A nanobody against the pentacotripeptide-repeat region of a PRORP domain-containing protein

The starting design was a nanobody (VHH) modelled against the pentacotripeptide-repeat region of a PRORP domain-containing protein from fabids, where it lay across several helices and a proline-rich loop. All structures here were computed, so every effect on binding should be read as a prediction rather than a measurement.

Target sequence: MLLKLLVRVGRFERATEIWESMGETGFYPSVSTYAVMIHGLCKKKGKLEEACRYFETMIDEGIPPYASTIEMLRNRLIGFGLMDHIEILACKIARHFFFYTRAGKRNEGQ

Starting nanobody: QVQLQESGGGLVQAGGSLRLSCAASGSEQVPLGMGWYRQAPGKQREFVAISEIFSTEYAGSVKGRFTISRDNAKNTVYLQMNSLEPEDTAVYYCNVLFGRQGYWGQGTQVTVSA

Residues are numbered sequentially along each chain, without an antibody numbering scheme. In CDR1, Gln29 and Val30 followed the target loop, forming hydrogen bonds to the backbone of its Pro64 and Pro65, while binder Leu32 touched target Ile59 and His96. Ile53 and Phe54 of CDR2 met a largely hydrophobic surface around target Ile70 and Ile93. In CDR3, Leu97 lay along the target helix from His96 to Thr101, and Arg100 reached back toward the loop. Each variant was built on the best design so far, the incumbent, and compared with it.

1. Changing arginine 100 to isoleucine in CDR3 decreased predicted affinity. The arginine had hydrogen-bonded to the backbone of target Asp60 and to target Tyr100, while resting against Glu61, Gly62 and the same tyrosine. Isoleucine kept only the packing against the tyrosine. A short, nonpolar side chain probably lacked both the reach and the hydrogen-bond donors to bridge loop and helix.

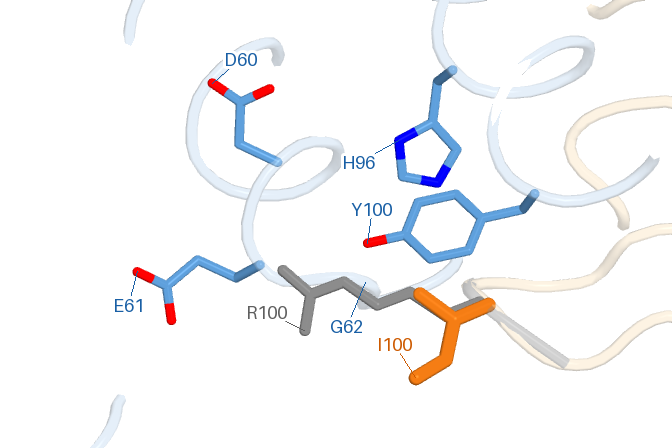
Arginine 100 to isoleucine near target Asp60, Glu61, Gly62 and Tyr100, with the old side chain gray, the new one orange and target residues blue. Here and below, any dashes link polar atoms that lie close in one sampled model; some don't hold up in repeat predictions, and the text doesn't count them.

2. The substitution of glycine 99 to methionine, also in CDR3, was predicted to be strongly deleterious. The glycine backbone had formed a hydrogen bond with target His96. With methionine the nanobody could not be placed reliably, so there were no new contacts to interpret. A bulky side chain may have been hard to accommodate where the main chain came so close to the target.

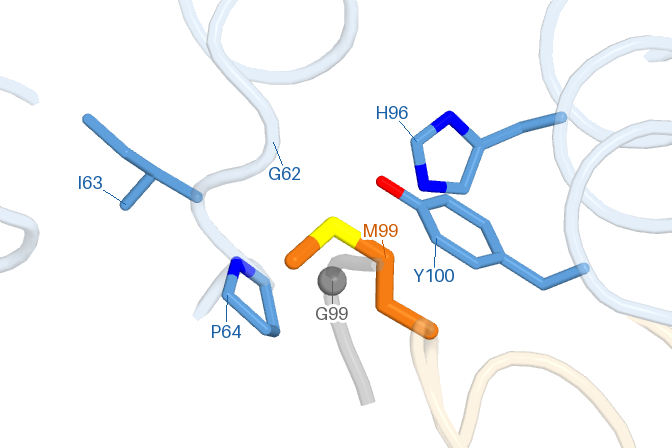
Glycine 99 to methionine, with target Gly62, Pro64, His96 and Tyr100.

3. Methionine 34 to isoleucine in CDR1, combined with arginine 100 to glycine, made the modelled interaction much weaker. No dependable binding geometry emerged. Binder Met34 had only grazed target Phe97, whereas Arg100 had supplied hydrogen bonds to the target's Asp60 and Tyr100. Removing the arginine side chain was a plausible cause, given variant 1, but the two effects could not be separated.

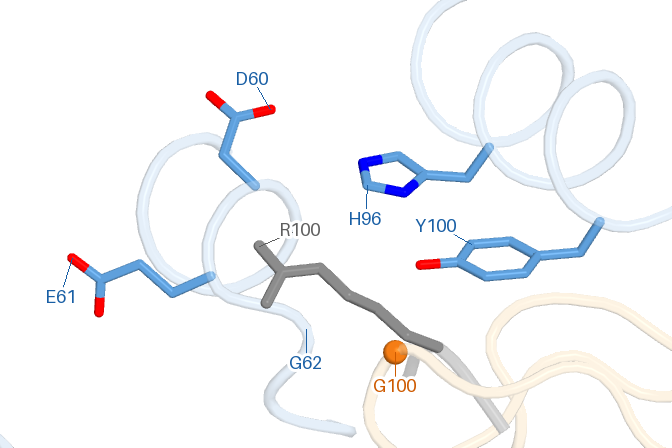
Arginine 100 to glycine, with target Asp60, Glu61, Gly62 and Tyr100.

4. In CDR2, isoleucine 53 to threonine was predicted to destabilize the complex. Isoleucine had packed against target Pro65, Ile70 and Ile93, with its backbone hydrogen-bonded to Arg74. Threonine retained only Ile70, and new contacts from binder Leu32 to target Pro65 and binder Phe47 to target Phe98 did not compensate. The smaller, more polar residue probably suited this hydrophobic patch less well.

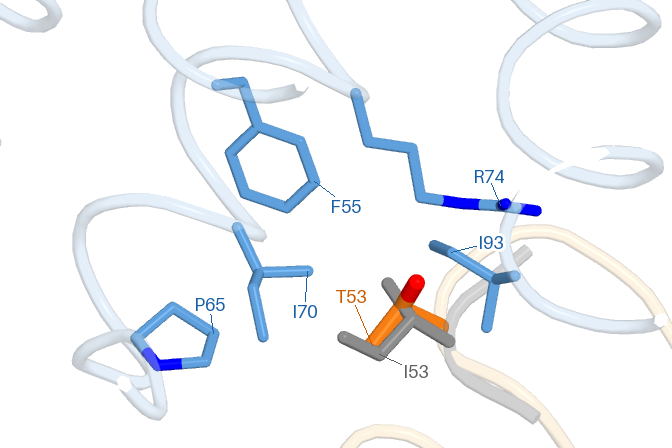
Isoleucine 53 to threonine, with target Pro65, Ile70, Arg74 and Ile93.

5. Pairing methionine 34 to glutamine with isoleucine 53 to threonine lowered predicted affinity. Glutamine made no persistent contact with the target. Threonine this time kept target Ile70, Ile93 and the hydrogen bond to Arg74, but again missed Pro65, which binder Val30 and Leu32 now packed against. Since threonine alone had been unfavorable, little could be concluded about glutamine. The starting design remained the incumbent.

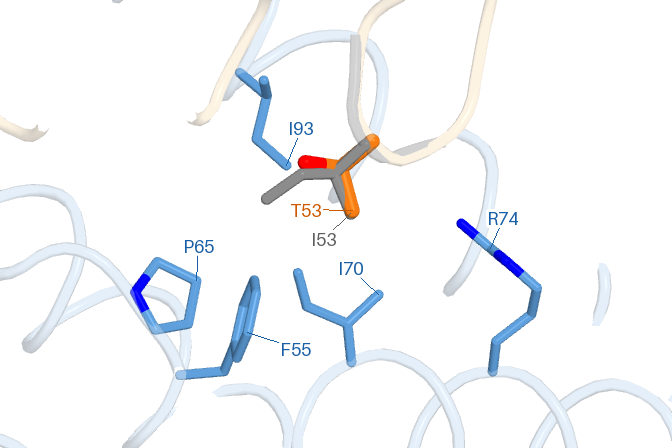
Isoleucine 53 to threonine in the double variant, with target Pro65, Ile70, Arg74 and Ile93.

6. With glycine 99 changed to aspartate, the modelled interaction became weaker. Aspartate touched target Pro64, but the backbone hydrogen bond to His96 disappeared. Binder Leu32 and Leu97 also lost that histidine, and Leu97 lost target Thr101. Although CDR2 gained some packing, the pattern suggested that the charged side chain had disturbed the fit of CDR3 along the helix.

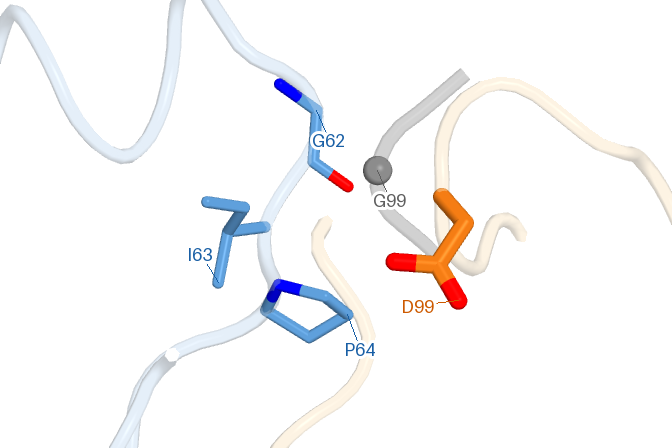
Glycine 99 to aspartate, with target Gly62, Ile63 and Pro64.

7. Changing glutamate 52 to arginine in CDR2 increased predicted affinity. Glutamate had touched only target Ala94, while arginine lay across Ile93, Ala94 and Phe97. Binder Phe54 also gained target Ile70, though the hydrogen bond from binder Ile53 to target Arg74 and the contact of binder Leu97 with target His96 were lost. No salt bridge appeared, so the benefit may have come from covering a nonpolar surface with a longer side chain and removing a carboxylate from it. This variant became the incumbent.

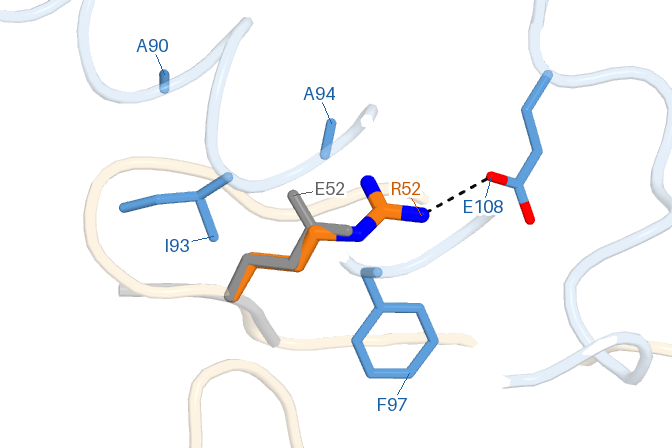
Glutamate 52 to arginine, with target Ile93, Ala94, Phe97 and Glu108.

8. At the same position, arginine 52 to aspartate was predicted to destabilize the complex severely. Aspartate held on to target Ile93 but reached neither Ala94 nor Phe97, and binder Phe54 lost target Ile70. A short acidic side chain offers little nonpolar surface and is costly to shield from water, which could explain its poor fit. Arginine was retained.

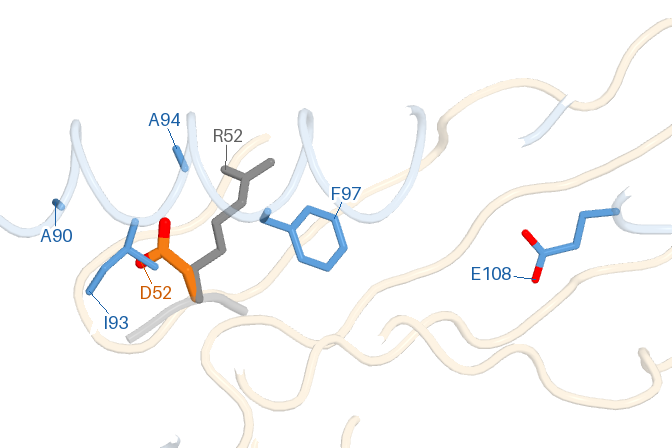
Arginine 52 to aspartate, with target Ile93, Ala94, Phe97 and Glu108.

9. Valine 30 to alanine in CDR1 was predicted to be neutral. Alanine gave up target Ile70 but preserved the packing against Ala67 and the hydrogen bond between its own backbone and that of target Pro65. The position seemed to contribute more through its main chain than through side-chain bulk. With no gain to show, alanine was not adopted.

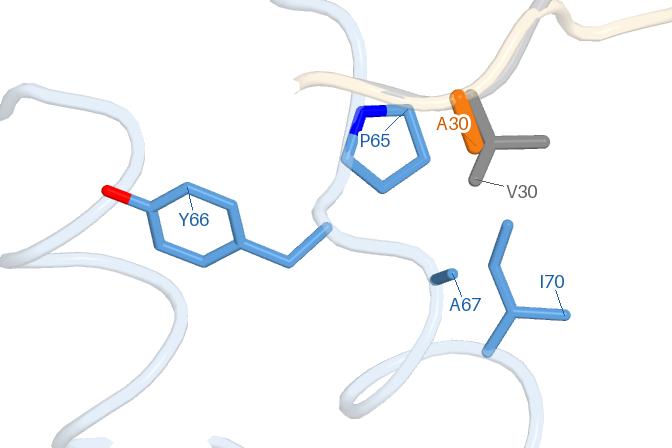
Valine 30 to alanine, with target Pro65, Tyr66, Ala67 and Ile70.

10. Predicted affinity was essentially unchanged by glutamate 28 to asparagine in CDR1. Glutamate had just brushed target Tyr66, and asparagine settled more closely against it, while other contacts came and went, including the loss of binder Leu97 from target Thr101. The negative charge appeared to matter little at this edge of the interface, and the incumbent stood.

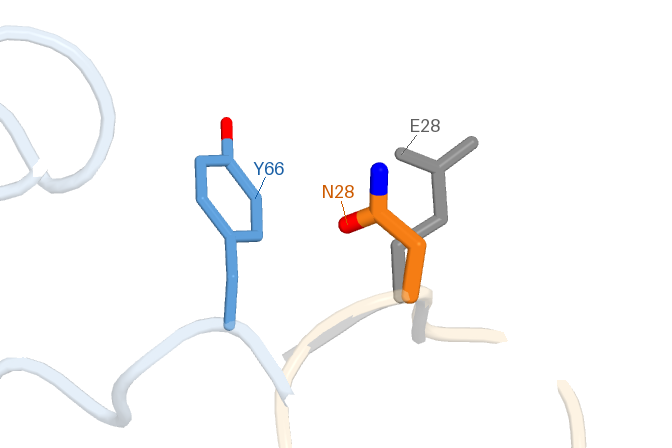
Glutamate 28 to asparagine, with target Tyr66.

11. The substitution of leucine 32 to phenylalanine in CDR1 made the modelled interaction stronger. Leucine had spanned target Ile59 and His96. Phenylalanine kept both and extended along the target loop over Gly62, Ile63, Pro64 and Pro65, while binder Leu97 regained target His96. The broad ring probably filled space between loop and helix that leucine had left open, and aromatic faces generally pack well against proline. The new incumbent carried Phe32 and Arg52.

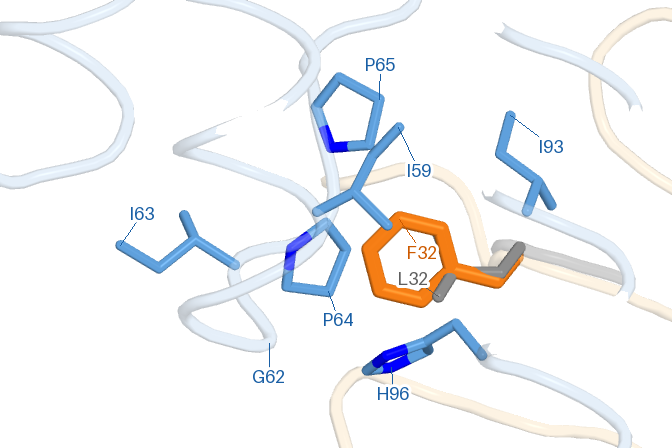
Leucine 32 to phenylalanine, with target Ile59, Gly62, Ile63, Pro64, Pro65 and His96.

12. Glutamate 28 to methionine together with phenylalanine 54 to methionine in CDR2 sharply decreased predicted affinity. Position 28 remained marginal to target Tyr66. Binder Phe54 had nestled among target Phe55, Ile70, Arg74, Ile86, Leu89, Ala90 and Ile93, but methionine retained only Phe55, Leu89 and Ala90. Binder Leu97 and Gly99 also lost their hold on target His96. Poorer filling of the pocket was the likelier explanation, although neither substitution was examined alone.

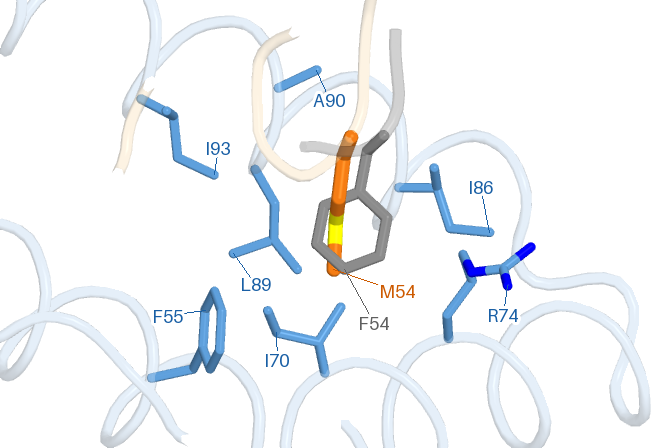
Phenylalanine 54 to methionine, with target Phe55, Ile70, Arg74, Ile86, Leu89, Ala90 and Ile93.

13. Changing arginine 52 to tyrosine left the modelled interaction about as strong as before. In the incumbent's model, arginine lay against target Ile93 and Ala94. Tyrosine covered both and reached Phe97, while binder Phe98 slipped off target Pro64. Positive charge thus seemed dispensable, and the residues tried here pointed instead to a preference for a large, nonacidic side chain. Arginine stayed.

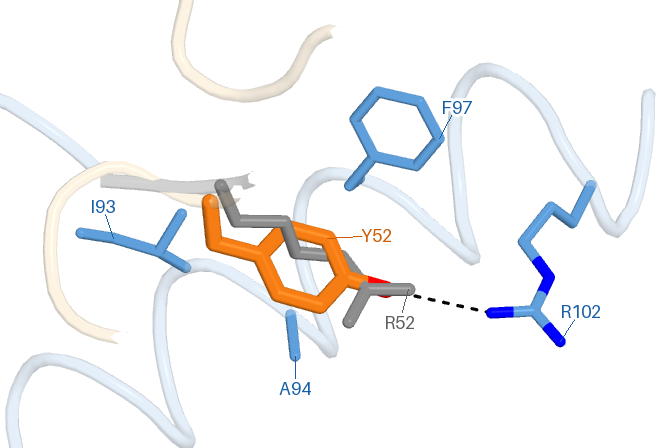
Arginine 52 to tyrosine, with target Ile93, Ala94, Phe97 and Arg102.

14. Glycine 99 to serine had no appreciable effect on predicted affinity. The nanobody nevertheless shifted on the target. Serine only skimmed target Phe97, and the backbone hydrogen bond to His96 was absent. Binder Phe32 moved from target His96 to Phe97, and binder Phe47 and Ile50 found target Phe99. A small, uncharged residue was apparently tolerable, perhaps because the new packing offset the losses, but it was not carried forward.

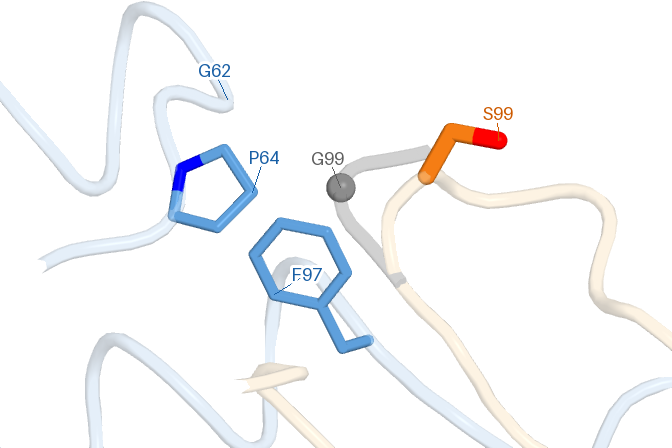
Glycine 99 to serine, with target Gly62, Pro64 and Phe97.

15. The combination of isoleucine 50 to valine in CDR2 and glycine 102 to asparagine in CDR3 was predicted to be beneficial. Valine preserved the packing against target Phe97. Asparagine rested against target Thr101, where glycine had made no lasting contact. That extension of the interface may have helped, but neither substitution could be credited separately. Both joined Phe32 and Arg52 in the incumbent.

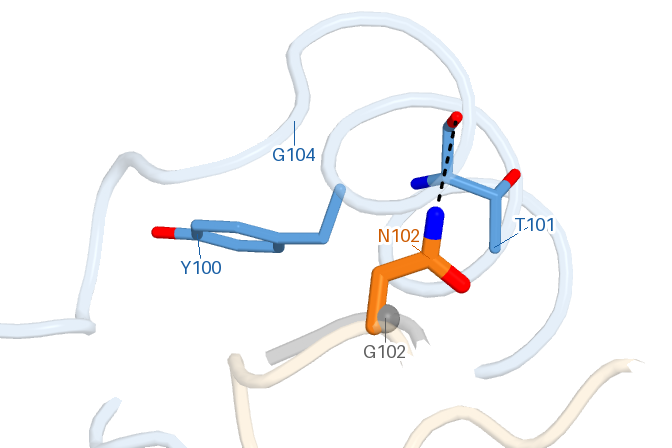
Glycine 102 to asparagine, with target Tyr100, Thr101 and Gly104.

16. Predicted affinity fell when isoleucine 53 was changed to aspartate. Aspartate kept target Ile70, Ile93 and the backbone hydrogen bond to Arg74, but lost Pro65 and formed no salt bridge with the arginine. Binder Phe32 also lost target Pro64. As with threonine, a smaller polar group seemed a poor replacement for hydrocarbon on this surface, and isoleucine was kept.

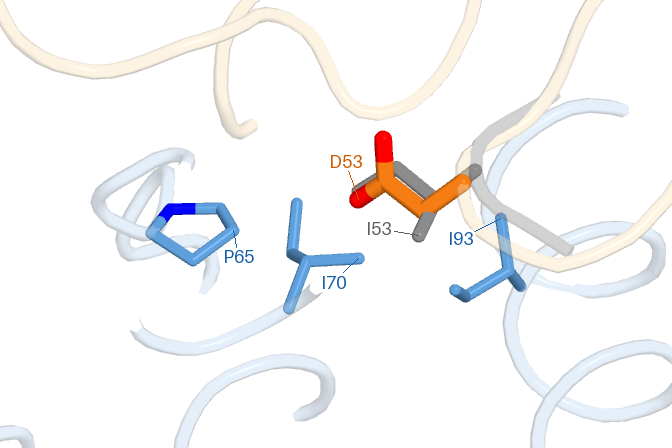
Isoleucine 53 to aspartate, with target Pro65, Ile70 and Ile93.

17. In CDR1, glutamine 29 to phenylalanine was predicted to be deleterious. Both residues packed against target Val31, Pro64 and Tyr66, but only glutamine could donate a side-chain hydrogen bond to the Pro64 backbone. Binder Phe98 lost its contact with that proline as well. The ring found no new partners, so it probably gave up a polar interaction for little return.

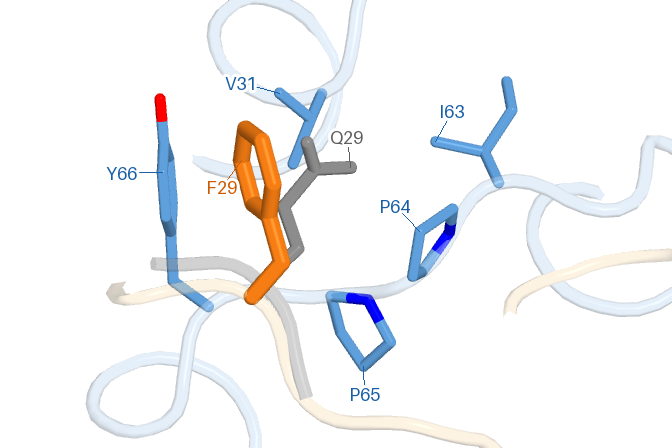
Glutamine 29 to phenylalanine, with target Val31, Pro64 and Tyr66.

18. Serine 55 to glycine in CDR2 was predicted neither to stabilize nor to destabilize the complex. Serine had made only glancing contact with target Ala90, and glycine made no consistent contact at all. The remaining interface was undisturbed, suggesting that this side chain contributed little. The incumbent was unchanged.

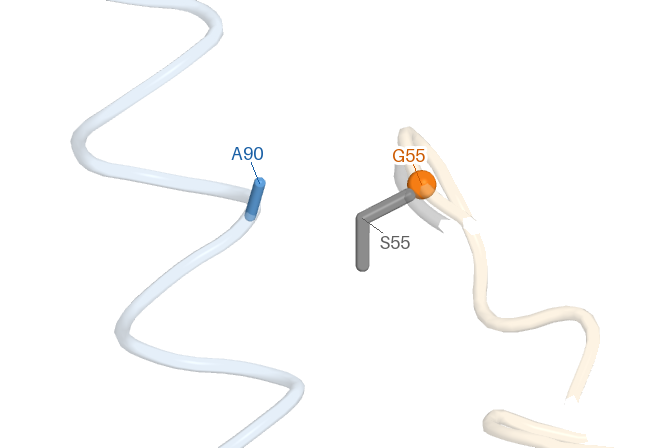
Serine 55 to glycine, with target Ala90.

19. Glycine 99 to aspartate, now made in the current incumbent, weakened the modelled interaction. As in variant 6, contact with target Pro64 replaced the hydrogen bond to His96, and binder Leu97 lost target Thr101. A new hydrogen bond from binder Asn102 to the backbone of target Tyr100 did not make up the difference. The repetition suggested that aspartate fitted poorly here in either background.

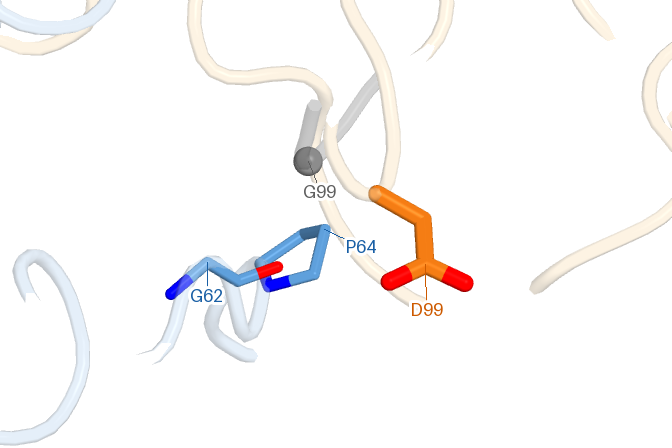
Glycine 99 to aspartate, with target Gly62 and Pro64.

The best design overall was variant 15, which carried leucine 32 to phenylalanine, isoleucine 50 to valine, glutamate 52 to arginine and glycine 102 to asparagine. Its predicted affinity was far higher than that of the starting design, and its interface was modelled with confidence.

Final nanobody: QVQLQESGGGLVQAGGSLRLSCAASGSEQVPFGMGWYRQAPGKQREFVAVSRIFSTEYAGSVKGRFTISRDNAKNTVYLQMNSLEPEDTAVYYCNVLFGRQNYWGQGTQVTVSA

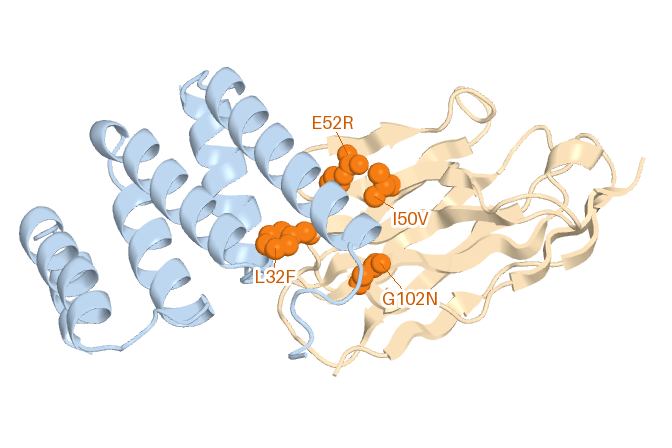
The final complex, with the target pale blue, the binder pale orange and the side chains that differ from the start as orange spheres.

Against this target, the predictions favored large side chains covering the nonpolar surface between the loop and the helices. On the binder, that meant an aromatic ring at position 32 against the target's proline-rich loop, hydrophobic Ile53 against target Pro65, Ile70 and Ile93, and a large residue such as arginine or tyrosine at position 52 over target Ile93 and Ala94. Binder Phe54 filled the pocket around target Leu89, though the evidence for keeping it came from a double substitution. Binder Leu97, never varied, lay along the target helix, and Val50 and Asn102 were supported only as a pair.

The predictions also favored hydrogen-bond donors directed at the target backbone, from binder Gln29 and Arg100, and a small, uncharged residue at binder position 99. Binder positions 28, 30 and 55 tolerated the modest single changes tried. The choices to avoid, on the modelled evidence, were acidic residues at 52, small polar residues at 53, methionine or aspartate at 99, and nonpolar replacements for the donors at 29 and 100.